Designing a nanobody against a DUF5615 family PIN-like protein

The target was a DUF5615 family PIN-like protein from Cytophagales. Its modelled binding site spanned helices, a strand and adjoining loops, with hydrophobic side chains lying beside charged ones. All structures and binding effects described here were computed, and none was measured.

Target sequence: MKLYLDENLSPRFRTCFDSNRFEVFTFQFMGWQGKKNGELLLLLQQEKFRGLITADQLMYSDEQLRRSGLHFFLVRSASDALPDRLSLMNRLNSFLLEHDEKLRQATASKSIVTDGIVSPDLPAGAHLVWIR

Starting nanobody (VHH, 120 residues): QVQLVETGGGLVQAGGSLRLSCAASGNNFSSFWFGWFRQAPGKQRELVAAILNTGSTMYADSVKGRFTISRDNTKGSVYLQMNSLKPEDTAVYYCAAETVSPDIGYKYYWGRGTQVTVSS

Numbering runs sequentially along each chain, without an antibody scheme. The site included the target's Phe25, Phe29 and Met30, flanked by Arg14, Glu23 and Gln28. Each design was built on the running best and compared with it.

1. E98D shortened a CDR3 glutamate that formed a salt bridge with target Arg14, hydrogen-bonded to Thr26 and rested against Phe29. The design was predicted to bind more weakly than the start. No reliable binding arrangement emerged. Aspartate keeps the charge but is one methylene shorter, so reach probably mattered.

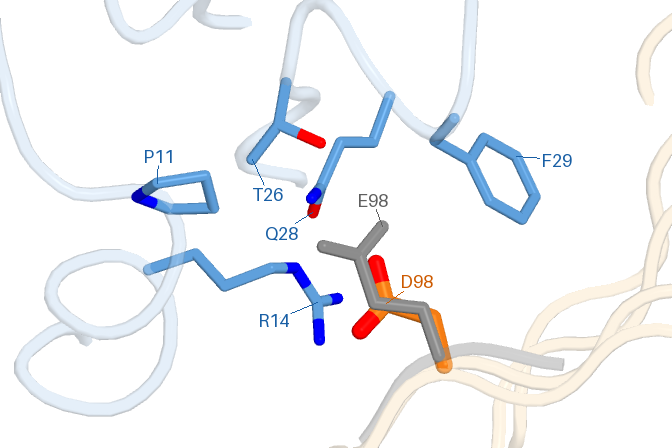
E98D is shown with the old side chain in gray, the new one in orange and target residues, including Arg14, Thr26 and Phe29, in blue. Only one of the repeated predictions is pictured each time, with dashes for its possible hydrogen bonds; a bond that most other predictions lack is treated as absent in the text.

2. G35E+Y106D placed acids at CDR1 Gly35, which grazed target Phe29, and CDR3 Tyr106, which contacted target Pro11, Arg12 and Arg14 and hydrogen-bonded to Gln28. Computed binding went down sharply. The complex could not be modelled with confidence. Crowding at position 35, loss of the aromatic ring, or both could have been responsible.

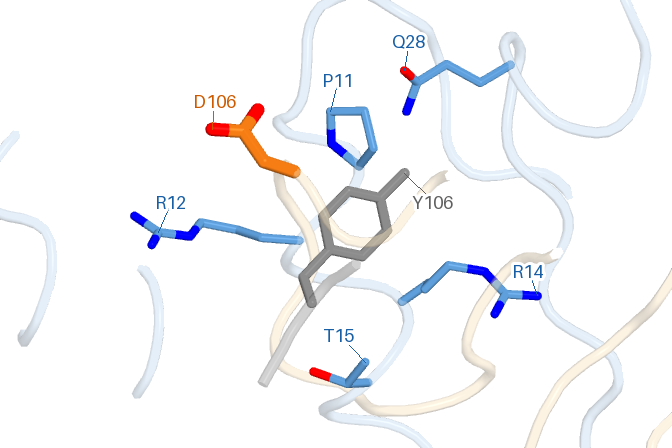
Y106D is overlaid on the earlier design's pose, near target Pro11, Arg12, Arg14 and Gln28.

3. P102V replaced a CDR3 proline that only brushed target Thr15. The design ranked about level with the start and was not kept. Valine made fuller contact with Thr15, but that contact apparently added little.

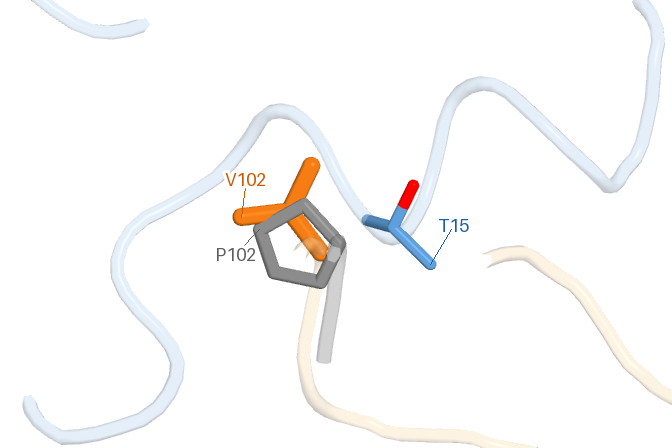
P102V is shown beside target Thr15.

4. F34I+T54K changed CDR1 Phe34, in marginal contact with target Phe29, and CDR2 Thr54, at the fringe of target Ser19, Asn20 and Glu23. The pair underperformed badly in silico. Its placement was uncertain, and such light original contacts did not explain the loss. Position 34 usually faces a nanobody's core, so disturbed loop support was one possibility.

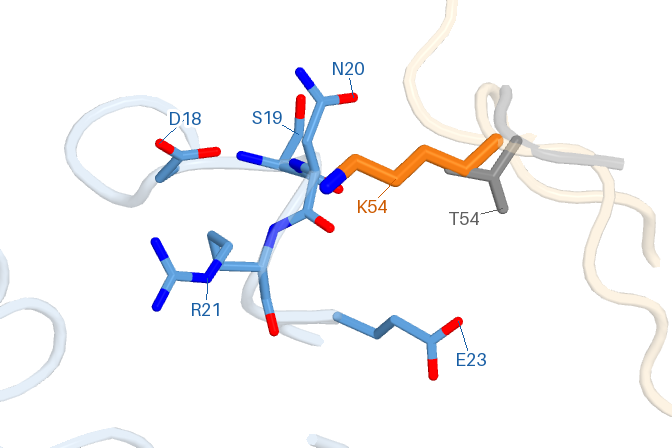
T54K is superimposed on the earlier design's pose, near target Ser19, Asn20 and Glu23.

5. L52Y put an aromatic ring in place of a CDR2 leucine lying against target Glu23 and Phe25. This design was expected to be a much weaker binder. No dependable contacts could be assigned, but tyrosine may have been too large for the space against the target's strand.

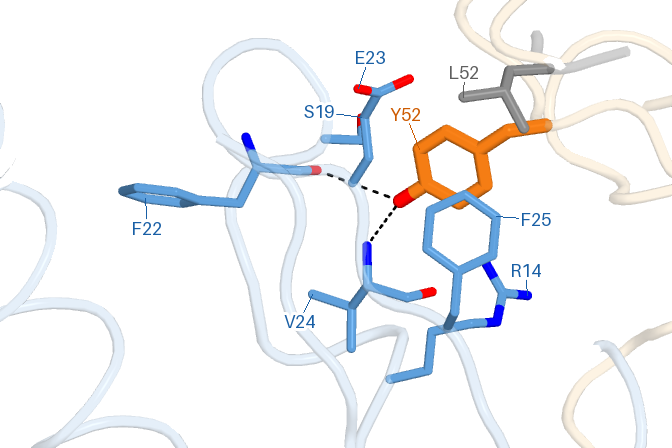
L52Y is shown with target Glu23, Val24, Phe25 and their neighbours.

6. E98Y exchanged the CDR3 glutamate that engaged target Arg14, Thr26 and Phe29 for tyrosine. It ranked far lower than the start. The binding mode was unresolved. Together with E98D, this suggested that the position needed both a negative charge and glutamate's length.

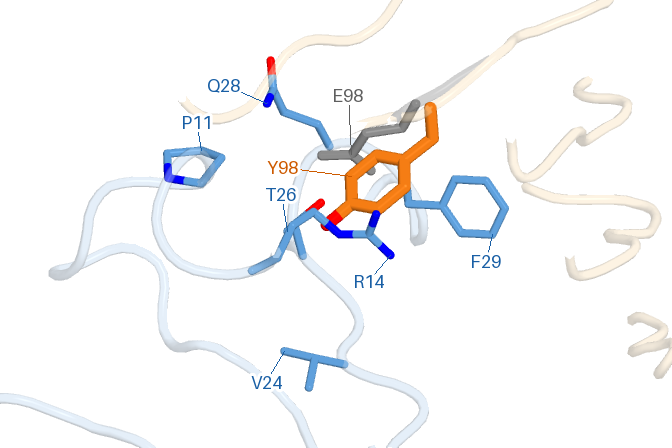
E98Y is laid onto the earlier design's pose, near target Arg14, Thr26 and Phe29.

7. S56Y enlarged a CDR2 serine that just reached target Glu23. Computed binding went down steeply. There was no trustworthy model of the new contacts, though a rigid, bulky ring may have been hard to accommodate there.

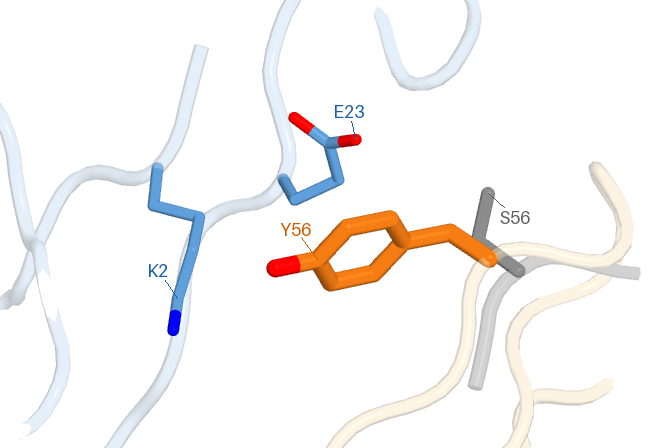
S56Y is shown with target Lys2 and Glu23.

8. L52I+T99L altered CDR2 Leu52, which lay against target Glu23 and Phe25, and CDR3 Thr99, whose backbone hydrogen-bonded to target Arg14. The design was predicted to bind far more weakly, leaving the start as the running best. It found no convincing pose. Isoleucine's different branching or a shifted CDR3 backbone could have hurt, but the two effects could not be separated.

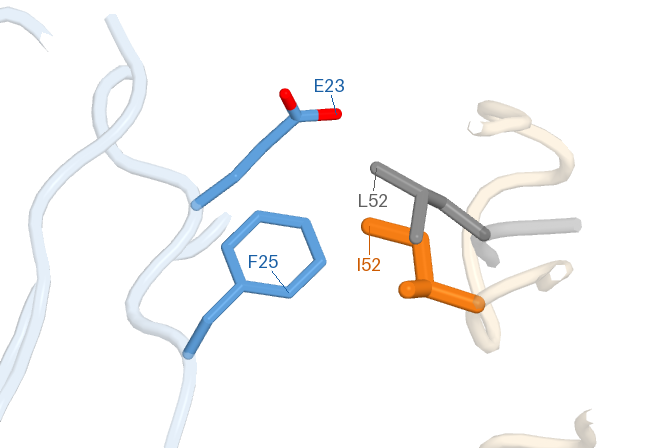
L52I is shown with target Glu23 and Phe25.

9. W33R+S101A replaced CDR1 Trp33, which contacted target Arg14, Glu23, Val24, Phe25 and Phe29, and CDR3 Ser101, which skimmed target Thr15. The design outperformed the start in silico and became the running best. Arg33 hydrogen-bonded to the backbone of target Val24 and lay against Phe29 and Arg14, despite the latter's like charge. Ala101 had no stable contact.

Elsewhere, binder Leu52 gained contact with target Phe29, and binder Ser56 gained a hydrogen bond to target Glu23. Binder Phe37 traded target Phe29 for Gly31, and binder Thr99 lost its backbone bond. The new Val24 bond plausibly helped, although neither substitution was tested alone.

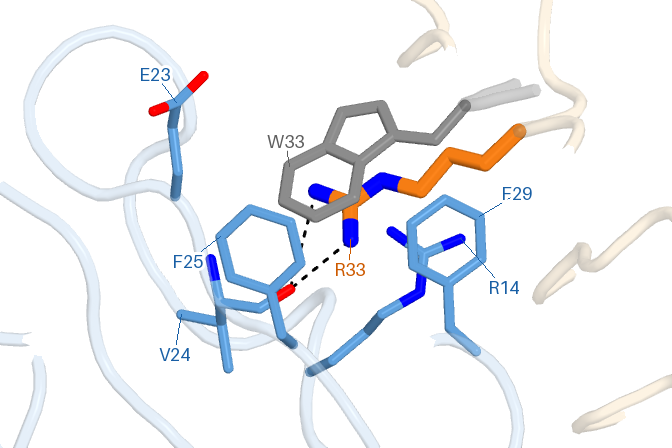
W33R is shown among target Arg14, Glu23, Val24, Phe25 and Phe29.

10. R33K substituted lysine for the arginine that bonded to the target's Val24 backbone and touched Arg14 and Phe29. It ranked far lower than the running best. No well-defined complex resulted. Positive charge alone seemed insufficient, perhaps because lysine lacks the flat surface shared by arginine and tryptophan, as well as arginine's hydrogen-bonding geometry.

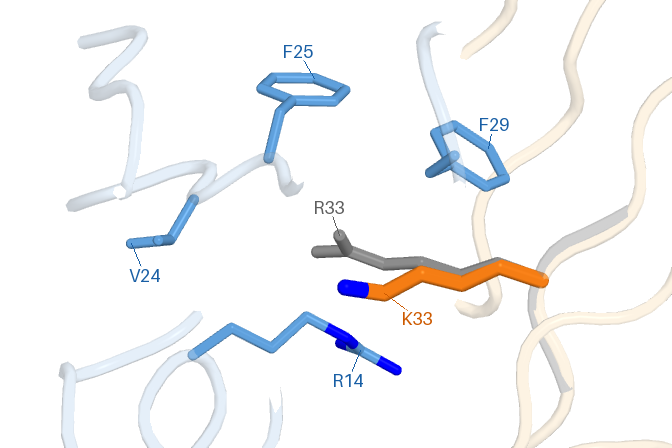
R33K is overlaid on the earlier design's pose, with target Arg14, Val24, Phe25 and Phe29.

11. S56R replaced the CDR2 serine that now hydrogen-bonded to target Glu23. The design was predicted to bind more tightly and was carried forward. Arg56 lay along Glu23 and formed a salt bridge with it. A longer, flexible side chain may have fitted where tyrosine's ring had not, though the background had changed and the role of charge was not isolated.

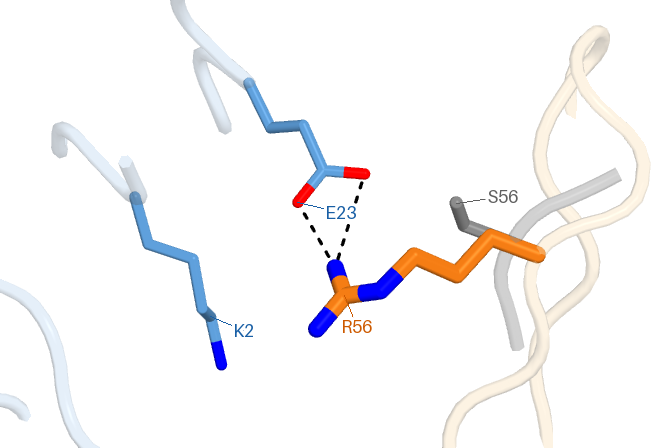
S56R is shown with target Lys2 and Glu23.

12. Y108M changed a CDR3 tyrosine that touched target Gln28 and hydrogen-bonded to its backbone. Computed binding went up, making this the running best. Met108 gave up that bond but contacted both Gln28 and Phe29, and its pliable, sulfur-containing chain probably suited the aromatic ring. Binder Tyr106 also gained contact with target Thr26, binder Phe37 lost target Met30 and Gly31, and binder Asp61 came near the like-charged target Glu47.

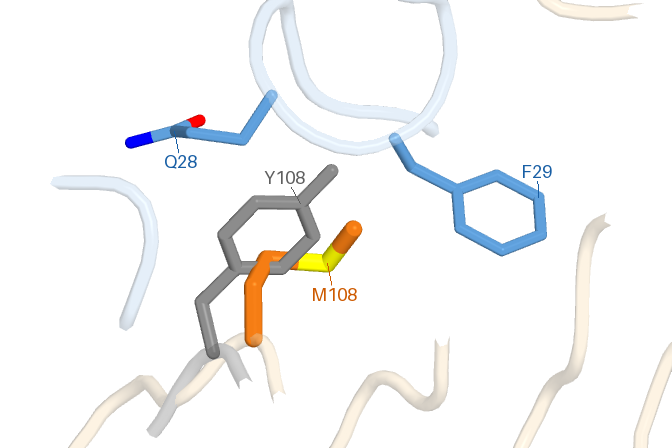
Y108M is shown with target Gln28 and Phe29.

13. G35R added a long side chain at the CDR1 glycine that grazed target Phe29. The design was expected to be a far weaker binder. Its orientation on the target was unclear. There was probably little room for a large charged residue, which would also fit the G35E+Y106D result.

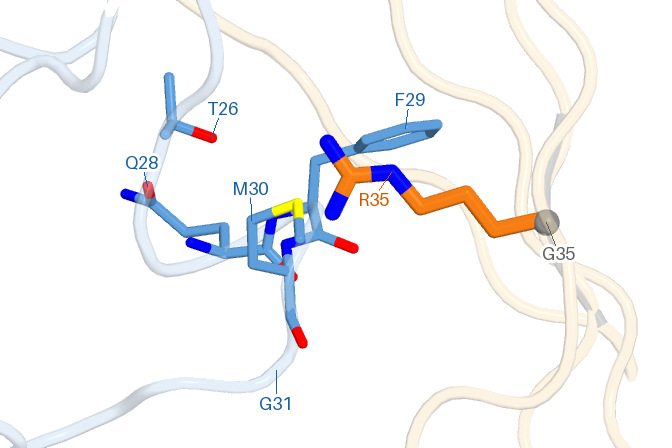
G35R is superimposed on the earlier design's pose, near target Gln28, Phe29 and Met30.

14. N53H changed a CDR2 asparagine with no persistent target contact. Computed binding was essentially unchanged, and the substitution was not kept. Histidine made no lasting contact either, which likely explained the indifference.

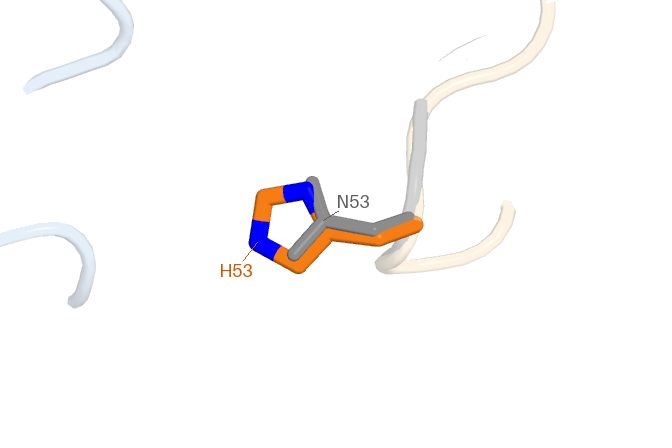
N53H is shown with no target residue close enough to draw.

15. R56L removed the arginine that was salt-bridged to target Glu23 but also close to the positive target Lys2. The design ranked about the same, so Arg56 stayed. Leucine scarcely reached Glu23, suggesting that the salt bridge was dispensable, perhaps because repulsion from Lys2 offset it.

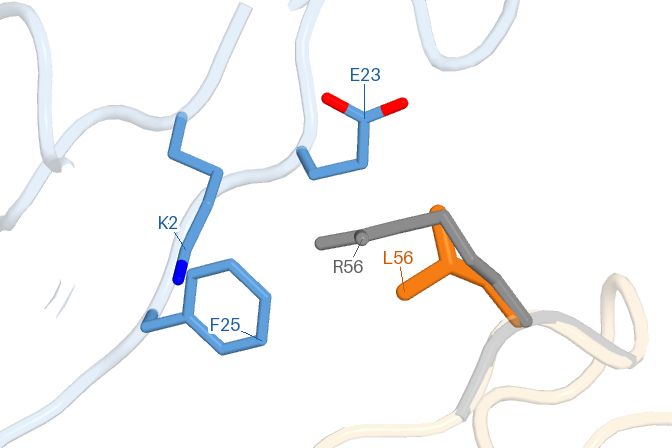
R56L is shown with target Lys2, Glu23 and Phe25.

The overall best was design 12, carrying W33R+S56R+S101A+Y108M. It ranked far higher than the start, and its interface was predicted with confidence.

Final sequence: QVQLVETGGGLVQAGGSLRLSCAASGNNFSSFRFGWFRQAPGKQRELVAAILNTGRTMYADSVKGRFTISRDNTKGSVYLQMNSLKPEDTAVYYCAAETVAPDIGYKMYWGRGTQVTVSS

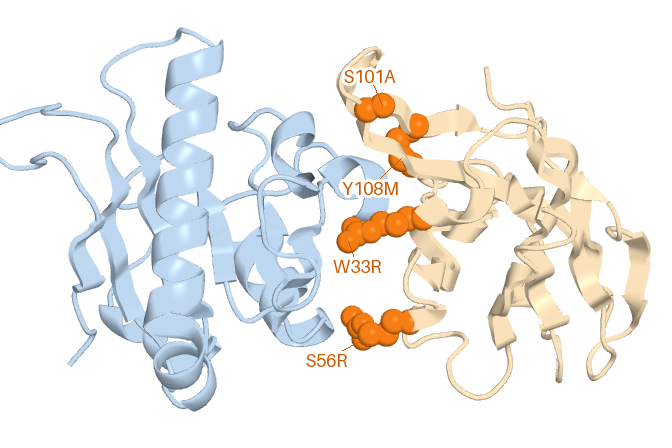
The final complex is shown with the target in pale blue, the binder in pale orange and the side chains that differ from the start as orange spheres.

Against this target, the predictions favored a binder that surrounded target Phe29 and made well-placed polar contacts beside it. On the binder, that meant arginine at 33 to reach the target's Val24 backbone, glutamate at 98 for target Arg14 and Thr26, methionine at 108 for target Gln28 and Phe29, and leucine at 52 for target Phe25 and Phe29. Binder position 56 accepted arginine or leucine. Binder Leu47, Ala50 and Met58 also covered the hydrophobic patch, while Val100 and Tyr106 met the helix around target Arg12, though none of these was tested alone.

The predictions disfavored tyrosine at binder positions 52, 56 and 98, and a large charged side chain in place of Gly35. They also argued against the charge-preserving swaps E98D and R33K, at positions where length and shape appeared to matter.